Our target is biotin carboxylase from Xanthomonadaceae, possibly just one domain of it, and our binder is a 64-residue minibinder.

The target's sequence: MPPLPPPSATPRTVLTLCAGGAPRDPHERATQVWIAQRLAALTGWEFGGEYDPQRLLGAASPYFVPDATLTTAQAARLGIEGEHDLFGGVVPHAFVADKVITHPLPAADSYAPEGWDPALAQRLAGAVLPGFSVFDREEIEAAGLQLLALGGPIRLKQAQARGGHGQQLVADAAALHAAVAALDPEAVRRHGVVLEQHLERATTCSVGGIRVAGLHLSYLGTQHQTTSRDGAEVYAGSCLRVVRGGLEALDALARDPVERTALRHAQRYEAAVEATHPGFFASRRNYDVVAGYDAAGRWRCGVLEQSWRPGGASPAEIAALAMFLAPDPPRTLEVSCHESHDPAHPPPAHAQVHYHDPSAPHGPVLKYAVVTSPA

The starting binder: MSDEEAVKKLRELLEEFLTSEDITFLEFSYALNELVSNSSEEFWDLFEEIVDKHFDKIQARLRR

Predicted starting complex, target first:
């Protein structure tokens, strides 16, 4: 049992915040609450439940765990002054939180959200795959044809979609025409779409980090899949290798050229956003980086998207934080997060369960984090 | 040709390519991603130096 904190410490109140506008699935809400409760426990702060603007009067020193990246306007209304006030991030415009920032517009006079800065695309060049972000359905087909002319298929991604639901592989001009015709022009104008080169034999690496409770932790991550009882491949979790320090501390942790290149590209991506969008800050960051082969067989690596909000790996990030706050912290740490649908396999010993619904309509759901190896 | 002359010549050719007005920004981005994905950290610094030196010229491709 850890000793009590000194009496001079000023406690904060940890609050969950619903900023994303849509109802969250129960399992996502449960994970958000779990993250907030764990952060309160690890810091010695109080968990205050869900933020309610009608009841905020009298809450001292709030610390927020949002379900979305916040704008500077939202942060100002909440009294968020910097990365020490939330587990997430703040951007000057809503579109900066989305993958649409990764690529240039098709033309200089293309429609764009207010605050779009074309300097970002130049600063990102080299660290991202060739692509376009498009906010006018009438421009998508011409932009897609330019990408198809580079060779091989492309991906069309709807910016507001999650989990790949709004993403499709487009092999040729006819498929492109059909895909564009199916898009809602108003949704395109509001949220945008991404057109991006497709890579074969692709692998995905995560580069990320958190800054909370006086610690700065960074990680390299991978995803893994397993075979369900029906024989399908399903997402089974992520594995993070964690070190104290910023992204630069990951240089010693990278084991191969793929991880080293992913790290360089993620660092370039973050620096480009910082240089282009003053007012950006984040206490939680994750960059998904893909590596694979283009249609000519040339190896490529590029950042797919950023996240400055609690995400799927955040339970593992919190489990790592607990280990680094302990009296004899490791130099490096392996942690993992898991999603299981198999009732025959109980969670392993020492699992930190953040969601368990044994009675879910489509079979049991179990989500947990595990410290797998201190190194 | 000396190693120093070869390096200087390769730098000049790379600079000419990266600043060419005959390529679109998409073609520039396509080439740069391949080059930096397959290069060492030292050559990444070189590419960044050239891109920064010619920032406005390269930026003009985004305006076309």
């Amino acid at each position: 049992m850890p000793p009590l904190p000194p009496p001079s410490a000023t406690p904060r109140t940890v609050l969950t915040l619903c900023a994303g506008g849509a109802p969250r699935d129960p399992h996502e809400r449960a994970t958000q609450v779990w993250i907030a409760q764990r952060l309160a426990a690890l810091t010695g702060w109080e968990f205050g439940g869900e933020y309610d603007p009608q009841r905020l009067l009298g809450a001292a020193s709030p610390y927020f765990v949002p379900d979305a990246t916040l704008t500077t306007a939202q942060a100002a209304r909440l009294g968020i002054e910097g990365e020490h006030d939330l587990f997430g991030g703040v951007v000057p415009h809503a579109f900066v939180a989305d993958k649409v920032i990764t690529h240039p517009l098709p033309a200089a006079d293309s429609y764009a959200p207010e605050g779009w800065d074309p300097a970002l695309a130049q600063r990102l060049a080299g660290a991202v795959l060739p692509g376009f972000s498009v906010f006018d359905r009438e421009e998508i087909e011409a932009a897609g044809l330019q990408l198809l002319a580079l060779g091989g298929p492309i991906r069309l991604k709807q910016a507001q979609a999650r989990g790949g639901h709004g993403q499709q592989l487009v092999a040729d001009a006819a498929a492109l025409h059909a895909a564009v015709a199916a898009l809602d022009p108003e949704a395109v104008r509001r949220h945008g779409v991404v057109l991006e080169q497709h890579l074969e034999r692709a692998t995905t690496c995560s580069v990320g980090g958190i800054r909370v409770a006086g610690l700065h932790l960074s990680y390299l991550g991978t995803q893994h899949q397993t075979t369900s009882r029906d024989g399908a491949e399903v997402y089974a979790g992520s594995c993070l290798r964690v070190v104290r320090g910023g992204l630069e501390a990951l240089d010693a942790l990278a084991r191969d050229p793929v991880e080293r290149t992913a790290l360089r590209h993620a660092q370039r991506y973050e620096a480009a956003v910082e240089a282009t969008h003053p007012g950006f800050f984040a206490s939680r960051r994750n960059y998904d980086v893909v590596a694979g082969y283009d249609a000519a067989g040339r190896w490529r690596c590029g950042v797919l998207e950023q996240s400055w909000r609690p995400g799927g790996a955040s339970p593992a990030e919190i489990a790592a934080l607990a280990m680094f706050l302990a009296p004899d912290p490791p130099r490096t740490l392996e942690v993992s997060c898991h999603e299981s649908h198999d009732p025959a396999h109980p969670p392993p010993a020492h699992a930190q369960v953040h969601y368990h619904d044994p009675s879910a309509p489509h079979g049991p759901v179990l989500k947990y984090a595990v410290v797998t190896s201190p190194a | 040709m000396s190693d120093e002359e070869a390096v200087k010549k390769l730098r000049e050719l790379l600079e000419e390519f990266l600043t060419s007005e005959d390529i679109t920004f998409l073609e520039f981005s396509y080439a740069l991603n391949e080059l930096v994905s397959n290069s060492s950290e030292e050559f990444w610094d070189l590419f960044e130096e050239i891109v920064d030196k010619h920032f406005d010229k390269i930026q003009a491709r985004l305006r076309r």

The site combines a loop running from A125 to P130, a greasy patch around F132, L147 and L150, a strand from R298 to C301, and helices carrying Q122, R260 and R268. The binder meets it with its second and third helices. Every three-digit position belongs to the target, and every two-digit one to the binder.

Everything I say about structures and binding comes from computation, not experiment. A script picks the mutations, and each variant is compared with the best so far, the working design.

## Variant 1: N33L

There is reason to expect that N33L leaves binding about as strong as before. In helix 2, N33 hydrogen-bonds to R300 and the backbone of G126, V128 and C301. Leucine cannot make those bonds, but rests against G126, V128, L129 and R300, which may compensate. We keep the starting design.

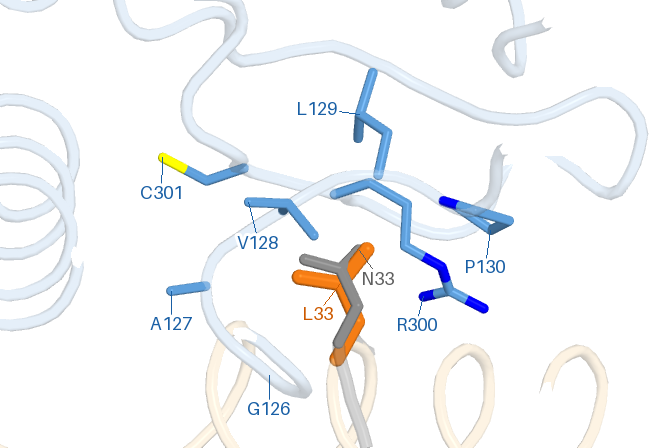
N33L beside the target's G126, V128, L129, R300 and C301, with the old side chain gray, the new one orange and target residues blue. In every panel, a dashed line is a polar contact in that particular model; some don't hold up in repeat predictions, and the text doesn't count them.

## Variant 2: W44G + F55N

Next comes W44G + F55N, and the predicted hold is looser. Both sit in helix 3, W44 against G126 and R268, and F55 against A119 and Q122. Glycine scarcely reaches R268, and asparagine offers only a hydrogen bond to Q122. Losing two aromatic surfaces probably costs packing, though we cannot divide the blame.

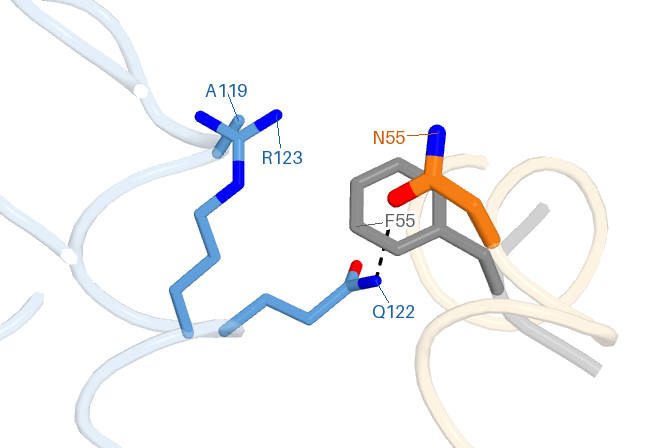
F55N with the target's A119, Q122 and R123.

## Variant 3: S37W

For S37W, the computed verdict is a severely impaired binder. The small serine in helix 2 nestles against W299 and R300, hydrogen-bonding to H265 and the backbone of C301. With tryptophan, no reliable bound arrangement emerges. I infer that the ring is too large for this space.

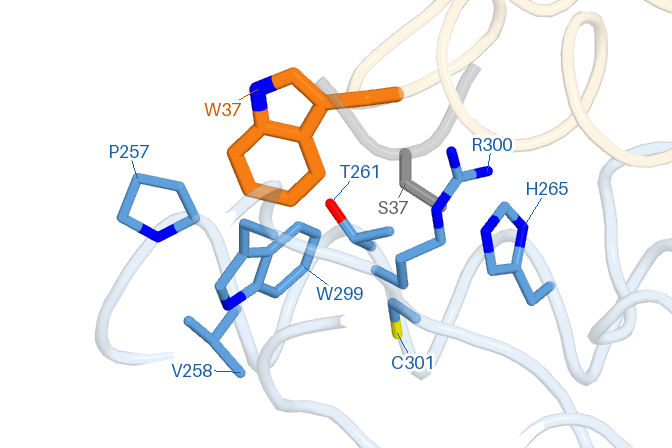
S37W with the target's H265, W299, R300 and C301.

## Variant 4: N33Q + F55Y

Relative to the working design, N33Q + F55Y is predicted to be a far poorer binder. Glutamine extends the amide that meets the target's backbone by one carbon, while tyrosine adds a hydroxyl to the ring beside Q122. Either might disturb the fit, but the model cannot place this binder confidently, so we have no new contacts to inspect.

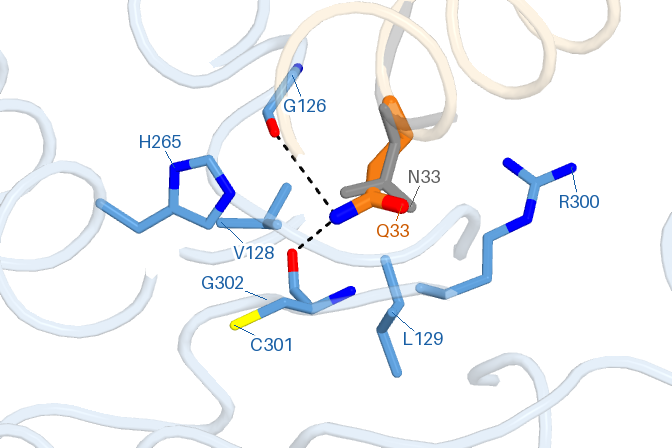
N33Q with the target's G126, V128, R300 and C301.

## Variant 5: N33T

We can expect N33T to make binding much weaker, and again the model finds no trustworthy placement. Threonine is polar, but it is shorter than asparagine and branches beside the backbone. Since leucine is tolerated here, shape may matter more than polarity: leucine and asparagine both branch one carbon farther out.

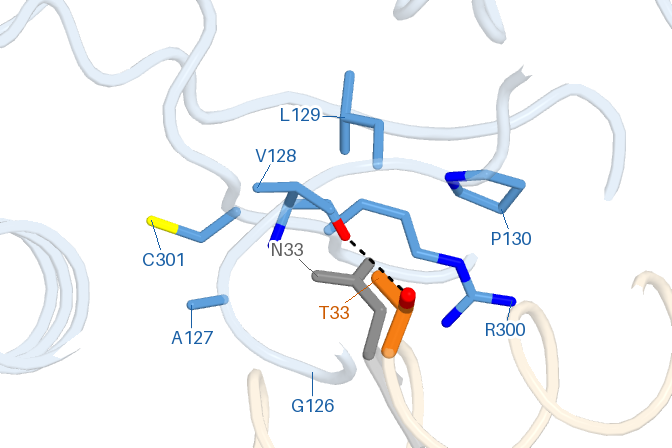
N33T with the target's G126, V128, L129 and C301.

## Variant 6: L26S

Change L26 to serine, L26S, and the modelled grip loosens. This helix 2 leucine lies among P130, F132, Q146, L147 and L150. Serine reaches only Q146, with which it forms a hydrogen bond. That appears to be a poor exchange for covering a largely hydrophobic patch, so the leucine stays.

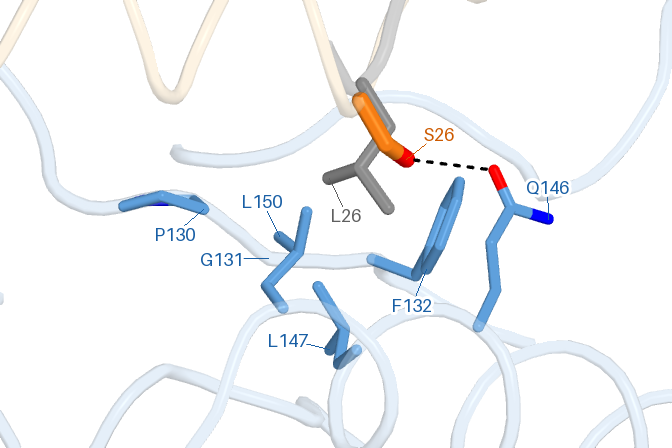
L26S with the target's P130, F132, Q146, L147 and L150.

## Variant 7: S37M

The predicted verdict on S37M is a greatly impaired binder. Methionine is slimmer and more flexible than tryptophan, yet it too yields no dependable complex. Both replacements add bulk and remove the hydroxyl that can bond to H265 and C301, so size, hydrogen bonding or both could be responsible.

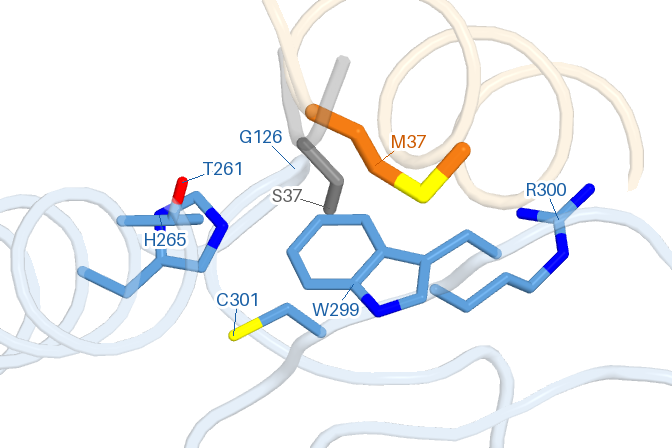
S37M with the target's H265, W299, R300 and C301.

## Variant 8: E27R

Compared with the working design, E27R is predicted to bind far better. The glutamate in helix 2 has no lasting target contact, whereas arginine lies against L150, presumably using its long hydrocarbon stem. Elsewhere, F47 meets R268 and R63 meets P118, while S37 loses its bond to H265. These modest shifts do not fully explain so large a gain. E27R joins the working design.

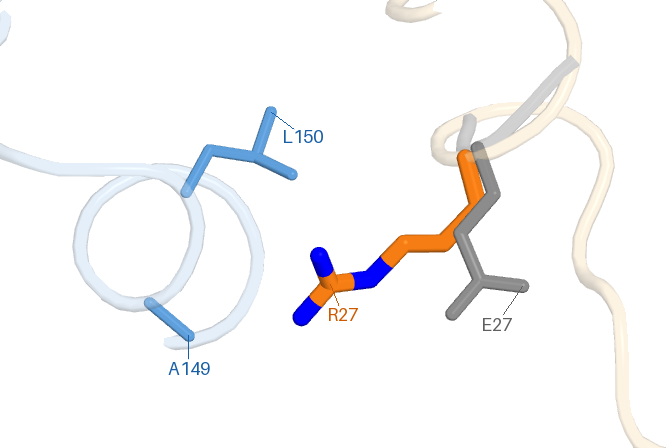
E27R with the target's A149 and L150.

## Variant 9: Y30A + I58D

There is reason to expect weaker binding from Y30A + I58D. In helix 2, Y30 covers P130, L150 and R300; alanine retains only the P130 contact and the backbone hydrogen bond to R300. In helix 3, I58 touches Q122, while aspartate makes no consistent contact. Both mutations remove packing, and either could account for the decline.

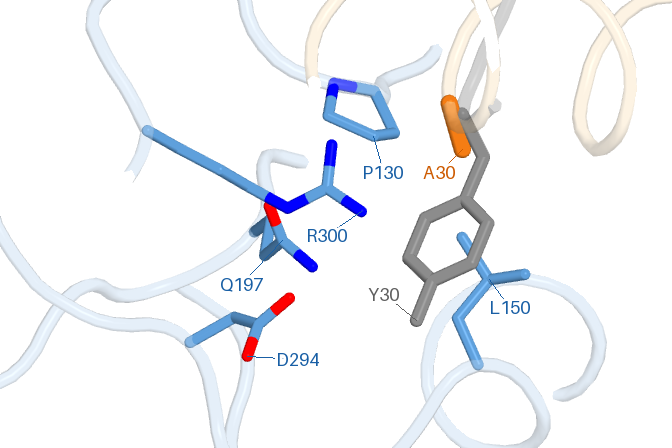
Y30A with the target's P130, L150 and R300.

## Variant 10: F55H

With F55H, the computed hold is neither tighter nor looser. Phenylalanine leans on Q122 and R123 and bonds to Q122 through its backbone. Histidine gives up that packing but still hydrogen-bonds to Q122, suggesting that this position can accept a polar ring. The working design retains F55.

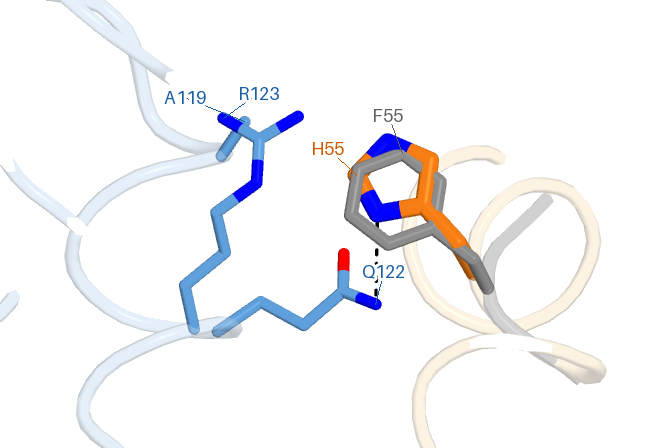
F55H with the target's A119, Q122 and R123.

## Variant 11: E41P + V51Y

For E41P + V51Y, the model's verdict is an improved binder. E41, near the start of helix 3, forms a salt bridge with R260. Proline, often comfortable at the start of a helix, gives that up, sits against P257 and R260, and makes a backbone hydrogen bond to R264.

Farther along, V51 has no regular target contact, but tyrosine reaches A125 and hydrogen-bonds to the backbone of Q122. W44 also gains G126 and A127, although F47 and I58 lose contacts. We cannot credit either mutation alone, and both enter the working design.

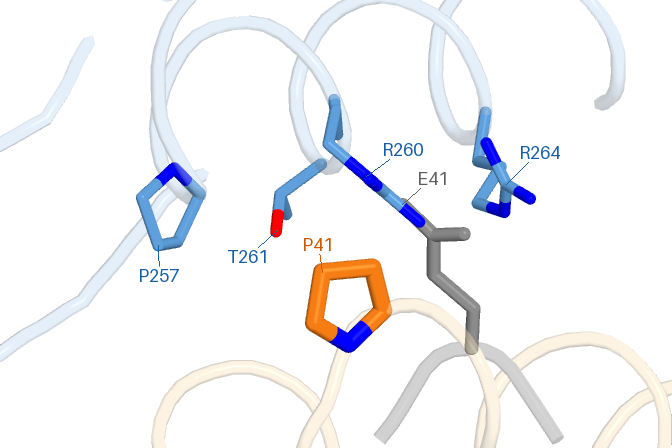
E41P with the target's P257, R260 and R264.

## Variant 12: W44Y + Q59L

Against the updated working design, W44Y + Q59L is predicted to be an equivalent binder. Tryptophan spans G126, A127, R264, H265 and R268. Tyrosine lets go of the two loop residues but adds a hydrogen bond to H265. In helix 3, Q59 only grazes A119 and Q122, while leucine settles against P118 and A119. Gains and losses may cancel, and neither mutation is kept.

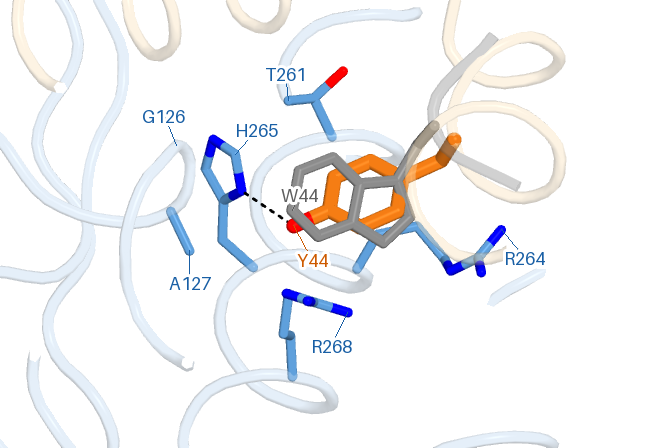
W44Y with the target's G126, A127, R264, H265 and R268.

## Variant 13: L32I

We can expect L32I to make binding neither stronger nor weaker. This helix 2 leucine just brushes A125 and G126. Isoleucine sits more firmly on A125, but F25 loses that same partner and P41 loses P257. The contacts seem merely redistributed, and we keep L32.

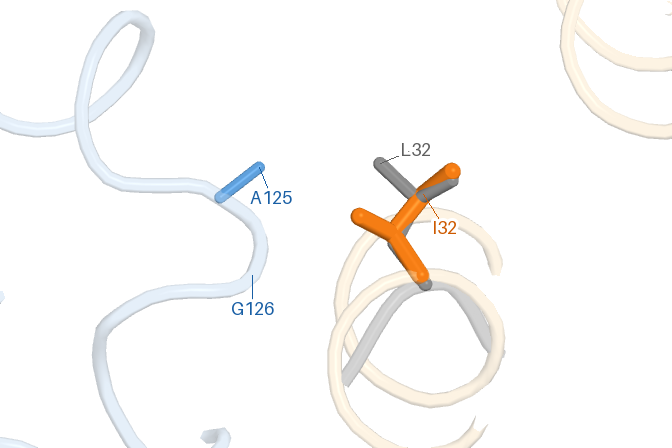
L32I with the target's A125 and G126.

## Variant 14: W44F

The change is W44F, and the predicted hold is about the same. Phenylalanine keeps R264 and H265 but gives up G126, A127 and R268, while L32 closes in on A125 and G126. Together with the tyrosine variant, this suggests that a single aromatic ring is enough here. W44 remains in the working design.

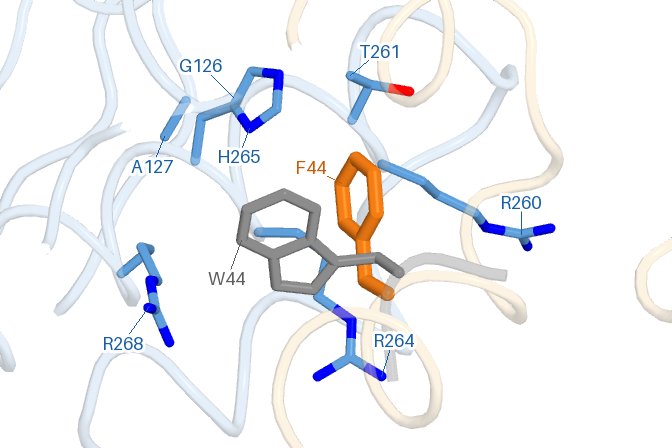
W44F with the target's G126, A127, R264, H265 and R268.

## Variant 15: Y30E

The computed verdict on Y30E is an equivalent binder. Glutamate preserves tyrosine's contacts with P130, L150 and R300, along with the backbone hydrogen bond. It adds salt bridges to R298 and R300, but E34 loses its own bridge to R300. The two acids may be competing for one partner, and we retain Y30.

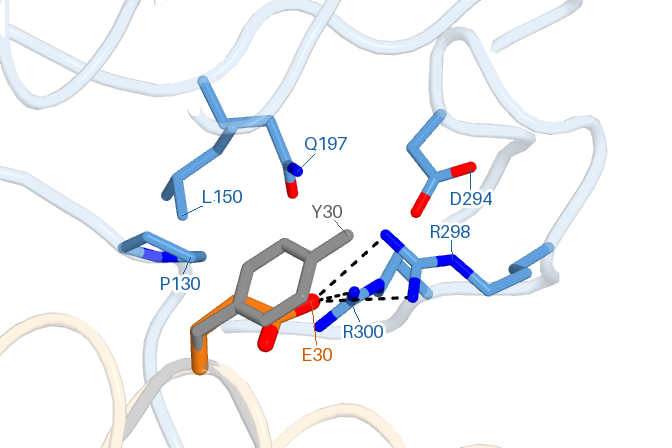
Y30E with the target's P130, L150, R298 and R300.

## The resulting design

The best design overall carries E27R + E41P + V51Y. It is predicted to bind far better than the starting design, with a confidently modelled interface.

Its sequence: MSDEEAVKKLRELLEEFLTSEDITFLRFSYALNELVSNSSPEFWDLFEEIYDKHFDKIQARLRR

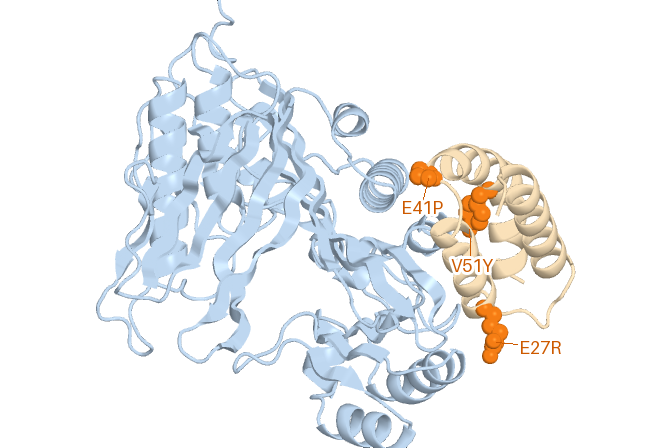
The whole final complex, with the target pale blue, the binder pale orange and the side chains that differ from the start as orange spheres.

So what does this target want? Along helix 2, the predictions favor a hydrophobic side chain at 26 for the patch around F132, and arginine at 27 beside L150. Position 30 appears to need enough reach to cover P130, L150 and R300, which tyrosine and glutamate both supply. They favor asparagine or the similarly shaped leucine at 33, and the small serine at 37 against the target's strand.

Along helix 3, they favor P41 and Y51 together, an aromatic ring at 44, and phenylalanine or histidine at 55. Across the interface, the acids E34, E42, E48 and D52 pair with target arginines in the model, though their importance is untested.

The predictions argue against bulk at 37, threonine at 33 and serine at 26. They also disfavor W44G + F55N, N33Q + F55Y and Y30A + I58D, each as a pair. Above all, they favor preserving the close fit at 33 and 37 while extending contact from positions that do not yet reach the target.